# Antibody Fv changes against a putative Fis-like DNA-binding protein

The target is a bacterial putative Fis-like DNA-binding protein.

Target sequence: MKRSNELSDCVKRSLERYFKDMDGEKPTSIYEMVLKNIEKPMIETVLGKAAGNLSLASQMLGVTRNTLRKKMQQLRIKG

Starting Fv, numbered sequentially along each chain: VH: QVQLQQSDAELVKPGASVKISCKASGYNFTNFNLHWAKQKPEQGLEWIGYIYVFRDETKYNEKFKGKATLTADKSSSTAYMQLNSLTSEDSAVYFCKRLGYSHWGQGTTLTVSS VL: DIQMTQSPASLSVSVGETVTITCRASENIKSELAWYQQKQGKSPQLLVYAANKLKDGVPSRFSGSGSGTQYSLKINSLQSEDFGSYYCQHSKNYPLTFGGGTRLEIK

This is the structural model for those sequences.
């Protein structure tokens, strides 16, 4: 089913484009870049579903409230 | 479409300093190394170094340490190279470039003349 | 530092000929090598990266080959627009260094 592979395919396509744009130069920050690009929309979407409730959003995400708060600061997400 | 637009040619006196700019557009400026190279007509190309804004990282060819300083302004997507204590040996065309990309900057001619 | 020795320094050839330009690295660069073309008064342009990968839009008459310390750029059926200077550059480690260049002139 195409939907079950959608996130994985998106990451693969994005990285393939990034490697093509590098034209043989070796990237040094892929892990951090991918993580930030995925974590921000994930947290924003869950916050929306939780209507801004940090306790509920942290439960949905499976992280502590403190962890969620820290990631929101790092990713510059407004609570 | 990647573009690297460099500042205009410079004519300067020995002992002075100069700052050459390279304005990037058409790609995410912070995500790629931006390299600088020197070309003299009779001596070919020399790599000077790079700046990598994502990690706030610079790397220099040892030959150019103390001579060149690489900086960048993220908000204007502009990289800079400052060359200090200029001598006639610094007269050259200077390029900014992405390694492995077709598009180099157009070059900035520096003439150091007494 | 890795030294790149490029040969020949210059070459006079006719349209339609096949030419080969070589670069020798002072140590194994594991195919981390690019070839550039520079026309007079212009910036260099990438032809080949990773020793043998042709950049999109570059004519197929250009090809790169080699491994270890020995690398070549081959131009089959030379065209009038191919005249200019050619440089190799390694990217194995820092500092990145260029070959001394090859001036390709029309005979």
């Amino acid at each position: 089913m195409k939907r079950s592979n959608e996130l994985s395919d998106c990451v693969k396509r994005s990285l393939e484009r990034y490697f093509k744009d590098m034209d043989g130069e070796k990237p040094t920050s892929i892990y951090e870049m991918v993580l930030k690009n995925i974590e921000k929309p994930m947290i924003e979407t869950v916050l929306g579903k939780a209507a801004g409730n940090l306790s509920l959003a942290s439960q949905m995400l499976g992280v502590t409230r403190n962890t969620l708060r820290k990631k929101m600061q790092q990713l510059r997400i407004k609570g | 479409q990647v573009q690297l637009q460099q500042s205009d040619a410079e004519l300067v006196k020995p002992g002075a300093s100069v700052k050459i700019s390279c304005k990037a557009s058409g790609y995410n400026f912070t995500n790629f190394n931006l390299h600088w190279a020197k070309q003299k007509p009779e001596q070919g190309l020399e790599w000077i170094g790079y700046i990598y804004v994502f990690r706030d990282e610079t790397k220099y060819n040892e030959k150019f340490k103390g001579k060149a300083t690489l900086t960048a302004d993220k908000s204007s997507s502009t990289a800079y190279m400052q060359l200090n204590s200029l001598t006639s040996e610094d007269s050259a065309v200077y390029f900014c470039k992405r390694l492995g990309y077709s598009h180099w900057g157009q070059g900035t001619t520096l003439t150091v003349s007494s | 530092d890795i030294q790149m020795t490029q040969s020949p320094a210059s070459l006079s050839v006719s349209v339609g000929e096949t030419v080969t330009i070589t670069c020798r690295a002072s140590e194994n660069i594991k195919s981390e090598l690019a070839w550039y073309q520079q026309k007079q008064g212009k910036s260099p342009q990438l032809l080949v990266y990773a020793a043998n990968k042709l950049k999109d839009g570059v004519p197929s008459r250009f090809s790169g080959s080699g491994s270890g310390t020995q690398y070549s750029l081959k131009i089959n059926s030379l065209q009038s627009e191919d005249f200019g200077s050619y440089y190799c550059q390694h990217s194995k480690n820092y500092p990145l260094t260029f070959g001394g260049g090859t001036r390709l002139e029309i005979k």

All structures and binding effects described here are computed, not measured.

## Heavy F54D

Heavy F54, in CDR-H2, rests against target S29, E32 and M33. Aspartate here is predicted to be deleterious, so the starting design remains the running best. The variant has no reliable pose, but a negative charge probably suits neither greasy M33 nor acidic E32.

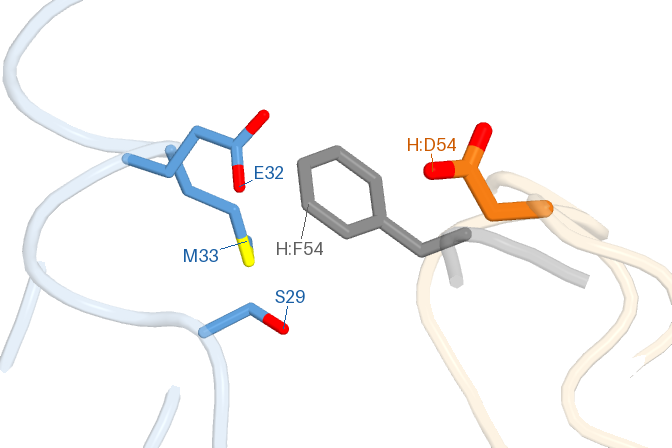
Heavy F54D laid onto the earlier pose, with the old side chain gray, the new one orange and target S29, E32 and M33 blue. Here and below, any dashes link polar atoms that lie close in one sampled model; a bond that most other predictions lack is treated as absent in the text.

## Heavy R55S

Heavy R55, in CDR-H2, hydrogen-bonds to target S29 and the T28 backbone. The serine variant is expected to be a weaker binder and is dropped. Its placement is uncertain; serine may be too short to reach these partners.

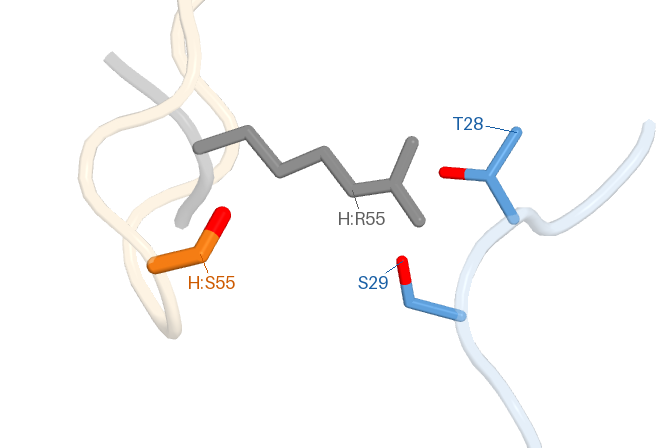
Heavy R55S with target T28 and S29.

## Heavy Y52V

Heavy Y52, in CDR-H2, touches target S29 and hydrogen-bonds to it. Valine is predicted to be neutral and is not kept. It only grazes S29, but hydrogen bonds shift elsewhere, and new ones to target T28 and N37 may offset the loss.

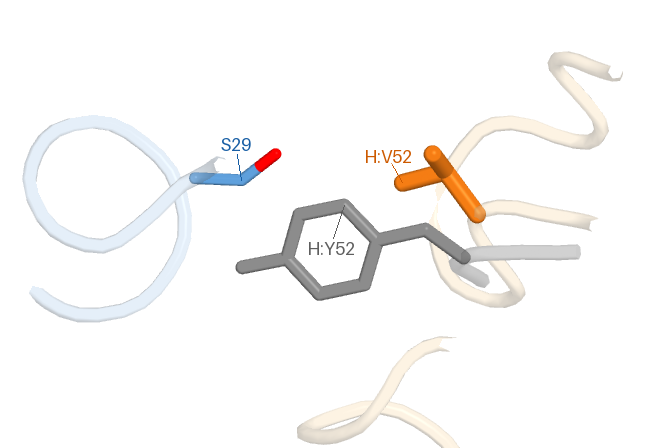
Heavy Y52V beside target S29, with the old binder laid onto the new pose.

## Heavy F54L/Y101G

Heavy F54 lies on target S29, E32 and M33, while heavy Y101, in CDR-H3, leans on target D23. Together the changes are expected to enhance affinity, and this variant becomes the running best.

Heavy L54 contacts target E32, M33 and K36, with a backbone hydrogen bond to K36, and the heavy G101 backbone bonds to target D23. Heavy N28 and N31 gain hydrogen bonds to target N37, while target E25 trades its bond to heavy H35 for a salt bridge with heavy K97. Smaller side chains may let the loops settle closer, though neither change can be credited alone.

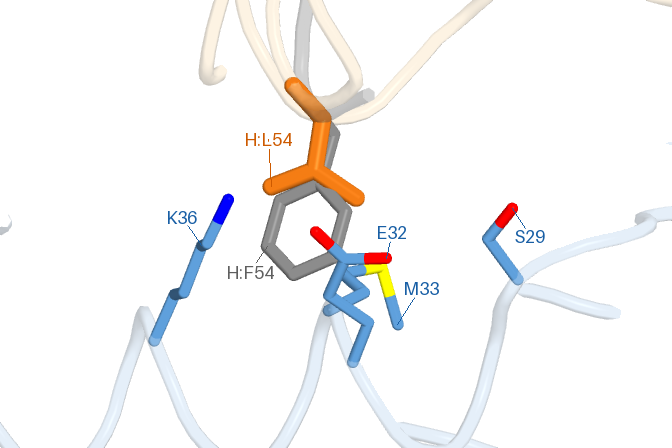
Heavy F54L with target S29, E32, M33 and K36, the old binder laid onto the new pose.

## Heavy N28Y/light K55H

Heavy N28, in CDR-H1, hydrogen-bonds to target N37, and light K55, in CDR-L2, forms a salt bridge with target D23. The pair is predicted to be strongly deleterious and is discarded. No dependable pose emerges. Tyrosine's bulk, histidine's mostly uncharged ring, or both could be responsible.

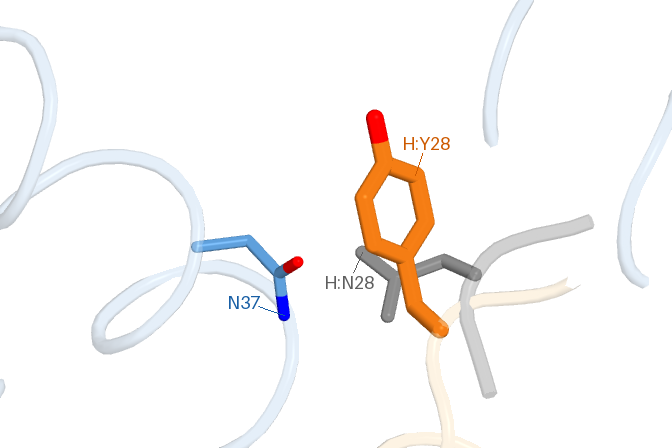
Heavy N28Y with target N37.

## Heavy N31R

Heavy N31, in CDR-H1, touches target M33 and hydrogen-bonds to N37 and, through its own backbone, to Y18. Arginine is expected to reduce affinity sharply, so asparagine stays. The complex cannot be modelled with confidence, but a long, charged side chain plausibly crowds this site.

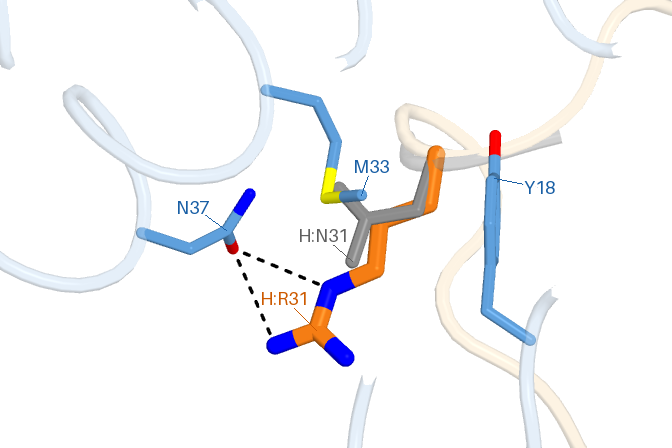
Heavy N31R with target Y18, M33 and N37.

## Heavy L54W/G100N

Heavy L54 contacts target E32, M33 and K36, and the backbone of heavy G100, in CDR-H3, bonds to target E25. This variant is expected to be a weaker binder and is set aside.

Tryptophan covers target S29, E32 and M33, as phenylalanine does, and asparagine touches target D23 and bonds to its backbone. Heavy N28 and N31 lose their bonds to target N37, suggesting that added bulk at either position shifts the fit.

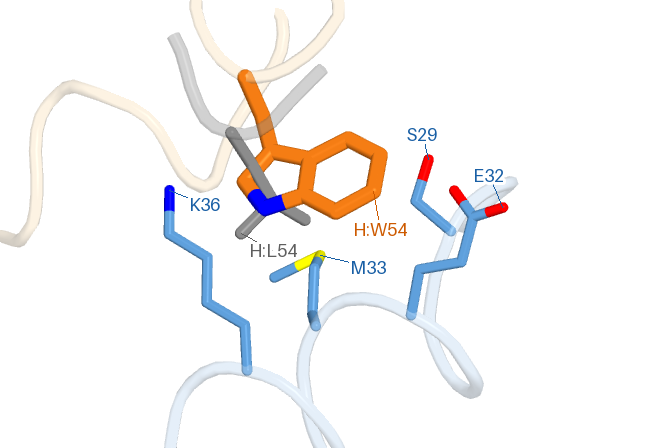
Heavy L54W with target S29, E32, M33 and K36.

## Heavy G101M

Heavy G101 bonds through its backbone to target D23. Methionine is predicted to be deleterious, and glycine is retained. The new residue lies against target D21 with a backbone-to-backbone hydrogen bond, while salt bridges from heavy K97 to target E25 and heavy R98 to target D21 disappear. A large side chain here seems to displace CDR-H3.

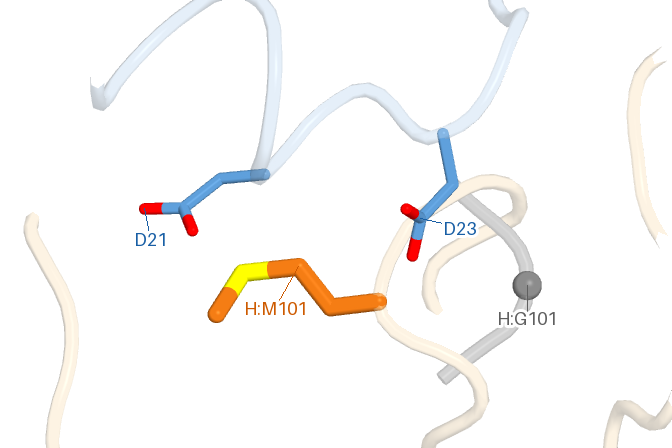
Heavy G101M with target D21 and D23, the old binder laid onto the new pose.

## Heavy L99G/G100A

In CDR-H3, heavy L99 sits against target M22 and E25, and the heavy G100 backbone bonds to E25. The combination is predicted to be neutral and is not adopted.

Glycine hardly reaches target E25, and alanine meets target D23. Heavy N33 and H35 gain hydrogen bonds to E25, perhaps compensating for the lost leucine packing and heavy K97 salt bridge.

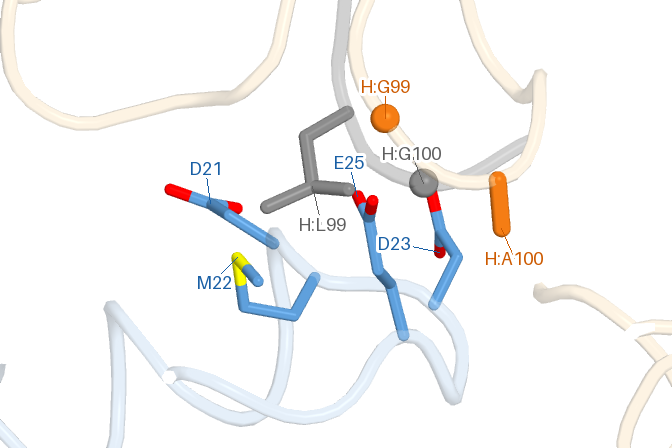
Heavy L99G/G100A with target D21, M22, D23 and E25.

## Heavy Y52W/L99I

In the running best, heavy Y52 touches target S29, and heavy L99 touches target M22 and E25. The variant is expected to be a stronger binder, and both changes carry forward.

Tryptophan spans target T28 and S29 and hydrogen-bonds to S29, while isoleucine keeps leucine's partners. Heavy N33 gains a bond to target T28, as does the light K92 backbone to target K26. These additions may outweigh the loss of heavy R55's contacts with S29 and heavy L54's bond to target K36. Each change's share is unknown.

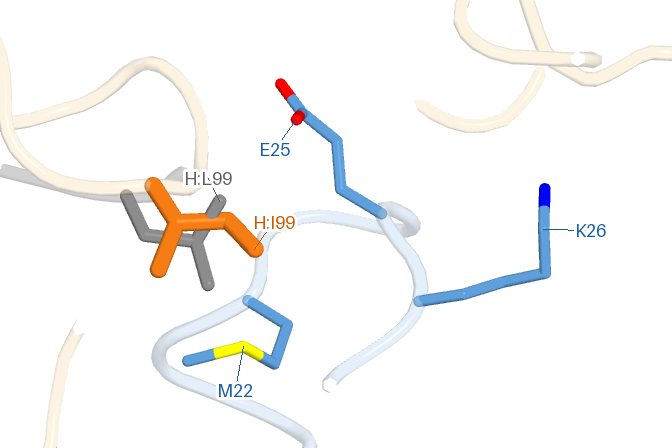
Heavy L99I with target M22, E25 and K26.

## Heavy K97H

Heavy K97, in CDR-H3, forms a salt bridge with target E25. Histidine is expected to reduce affinity greatly and is rejected. There is no trustworthy pose, but this shorter, largely uncharged residue probably pairs poorly with the glutamate. Heavy L99G/G100A loses the same bridge without a predicted penalty, so histidine may also disturb the loop.

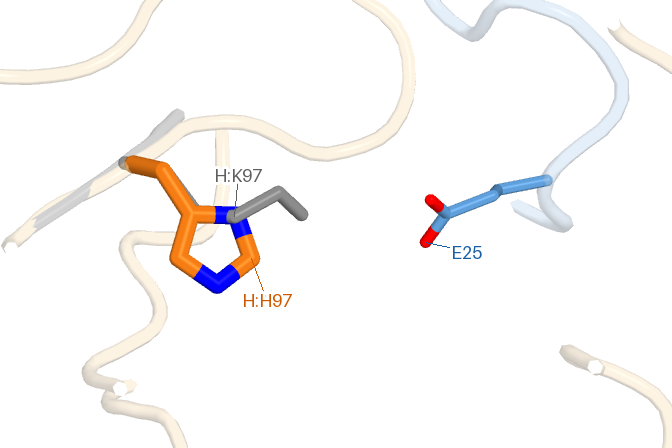
Heavy K97H laid onto the earlier pose beside target E25.

## Heavy W52D

Heavy W52 covers target T28 and S29 and hydrogen-bonds to S29. Aspartate is predicted to be beneficial and joins the running best. It hydrogen-bonds to T28, heavy R55 returns to S29, and the heavy G100 backbone bonds to target E25, although heavy F32 leaves target D21. A short hydrogen-bond acceptor may suit this polar loop while making room for the arginine.

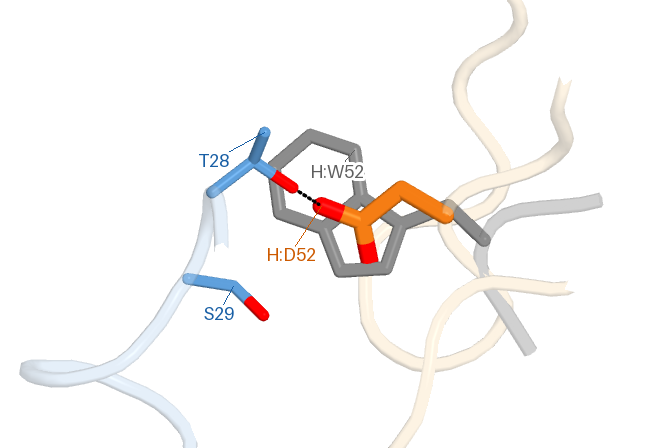
Heavy W52D with target T28 and S29.

## Light S31N/N52S

Neither light S31, in CDR-L1, nor light N52, in CDR-L2, contacts the target consistently. The changes are predicted to be neutral and are left out. The new residues also make no lasting contact, which likely explains the result.

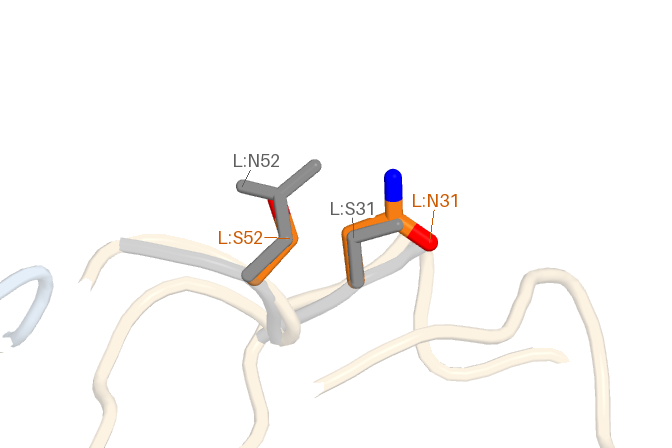
Light S31N/N52S, with no target residue near enough to draw.

## Heavy F32L

Heavy F32, in CDR-H1, nestles against target Y18 and M22. With leucine, the Fv is expected to be a weaker binder, so phenylalanine stays. Leucine keeps both partners, but heavy N28 loses its bond to target N37. The local contacts do not explain the result; an aromatic ring may fill the space better.

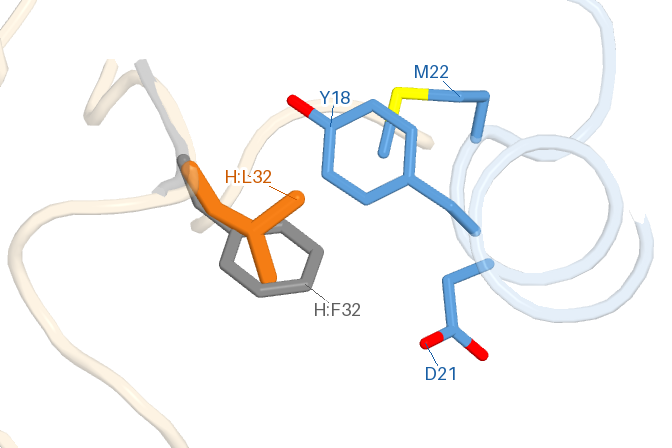
Heavy F32L with target Y18, D21 and M22.

## Heavy I99G/G100V

Heavy I99 presses against target M22 and E25, and the heavy G100 backbone bonds to E25. This pair is predicted to be severely deleterious and is dropped. Its binding mode is unresolved. Since heavy L99G/G100A is predicted to be neutral, branched valine may be straining the loop, although the two variants start from different designs.

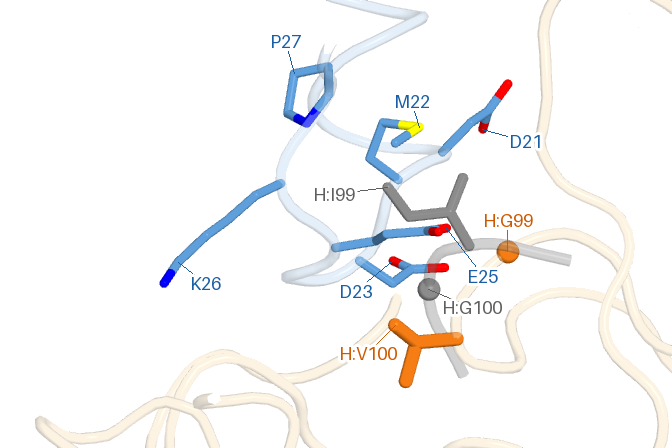
Heavy I99G/G100V with target D21, M22, D23, E25, K26 and P27.

## Heavy Y52D/F54L/L99I/Y101G

The overall best design carries these changes and the original light chain. It is expected to be a much stronger binder than the starting Fv, with moderate confidence in the modelled interface.

Final sequence: VH: QVQLQQSDAELVKPGASVKISCKASGYNFTNFNLHWAKQKPEQGLEWIGYIDVLRDETKYNEKFKGKATLTADKSSSTAYMQLNSLTSEDSAVYFCKRIGGSHWGQGTTLTVSS VL: DIQMTQSPASLSVSVGETVTITCRASENIKSELAWYQQKQGKSPQLLVYAANKLKDGVPSRFSGSGSGTQYSLKINSLQSEDFGSYYCQHSKNYPLTFGGGTRLEIK

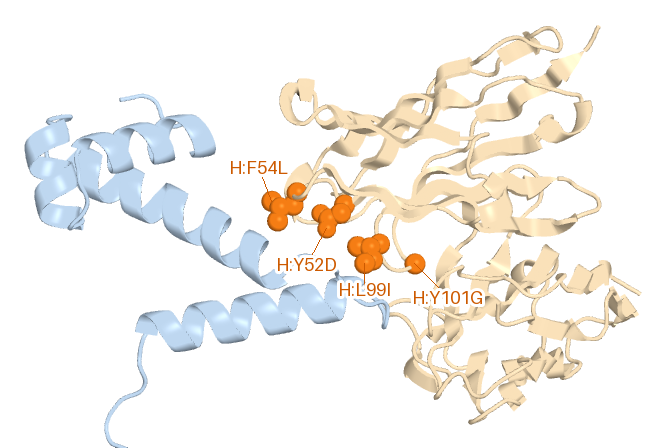
The whole final complex, with the target pale blue, the binder pale orange and side chains that differ from the start as orange spheres.

## What this target wants from a binder

The predictions favor complementary charges along target K20 to K26: heavy K97 against target E25, light K55 against target D23, light E32 against target K26 and light D56 against target K20. The last two pairings are not tested by any variant.

For packing, they favor aromatic heavy F32 on target Y18 and M22, with aliphatic heavy I99 on target M22 and heavy L54 on target M33. Compact polar residues suit target N37 (heavy N28 and N31) and target T28 (heavy N33 and D52), while long heavy R55 reaches target S29. Glycines at heavy 100 and 101 offer backbone hydrogen bonds to target E25 and D23.

The predictions argue against aspartate at heavy 54, serine at heavy 55, leucine at heavy 32, histidine at heavy 97 and bulk at heavy 31 or 101. Paired changes also suggest avoiding residues larger than alanine at heavy 100.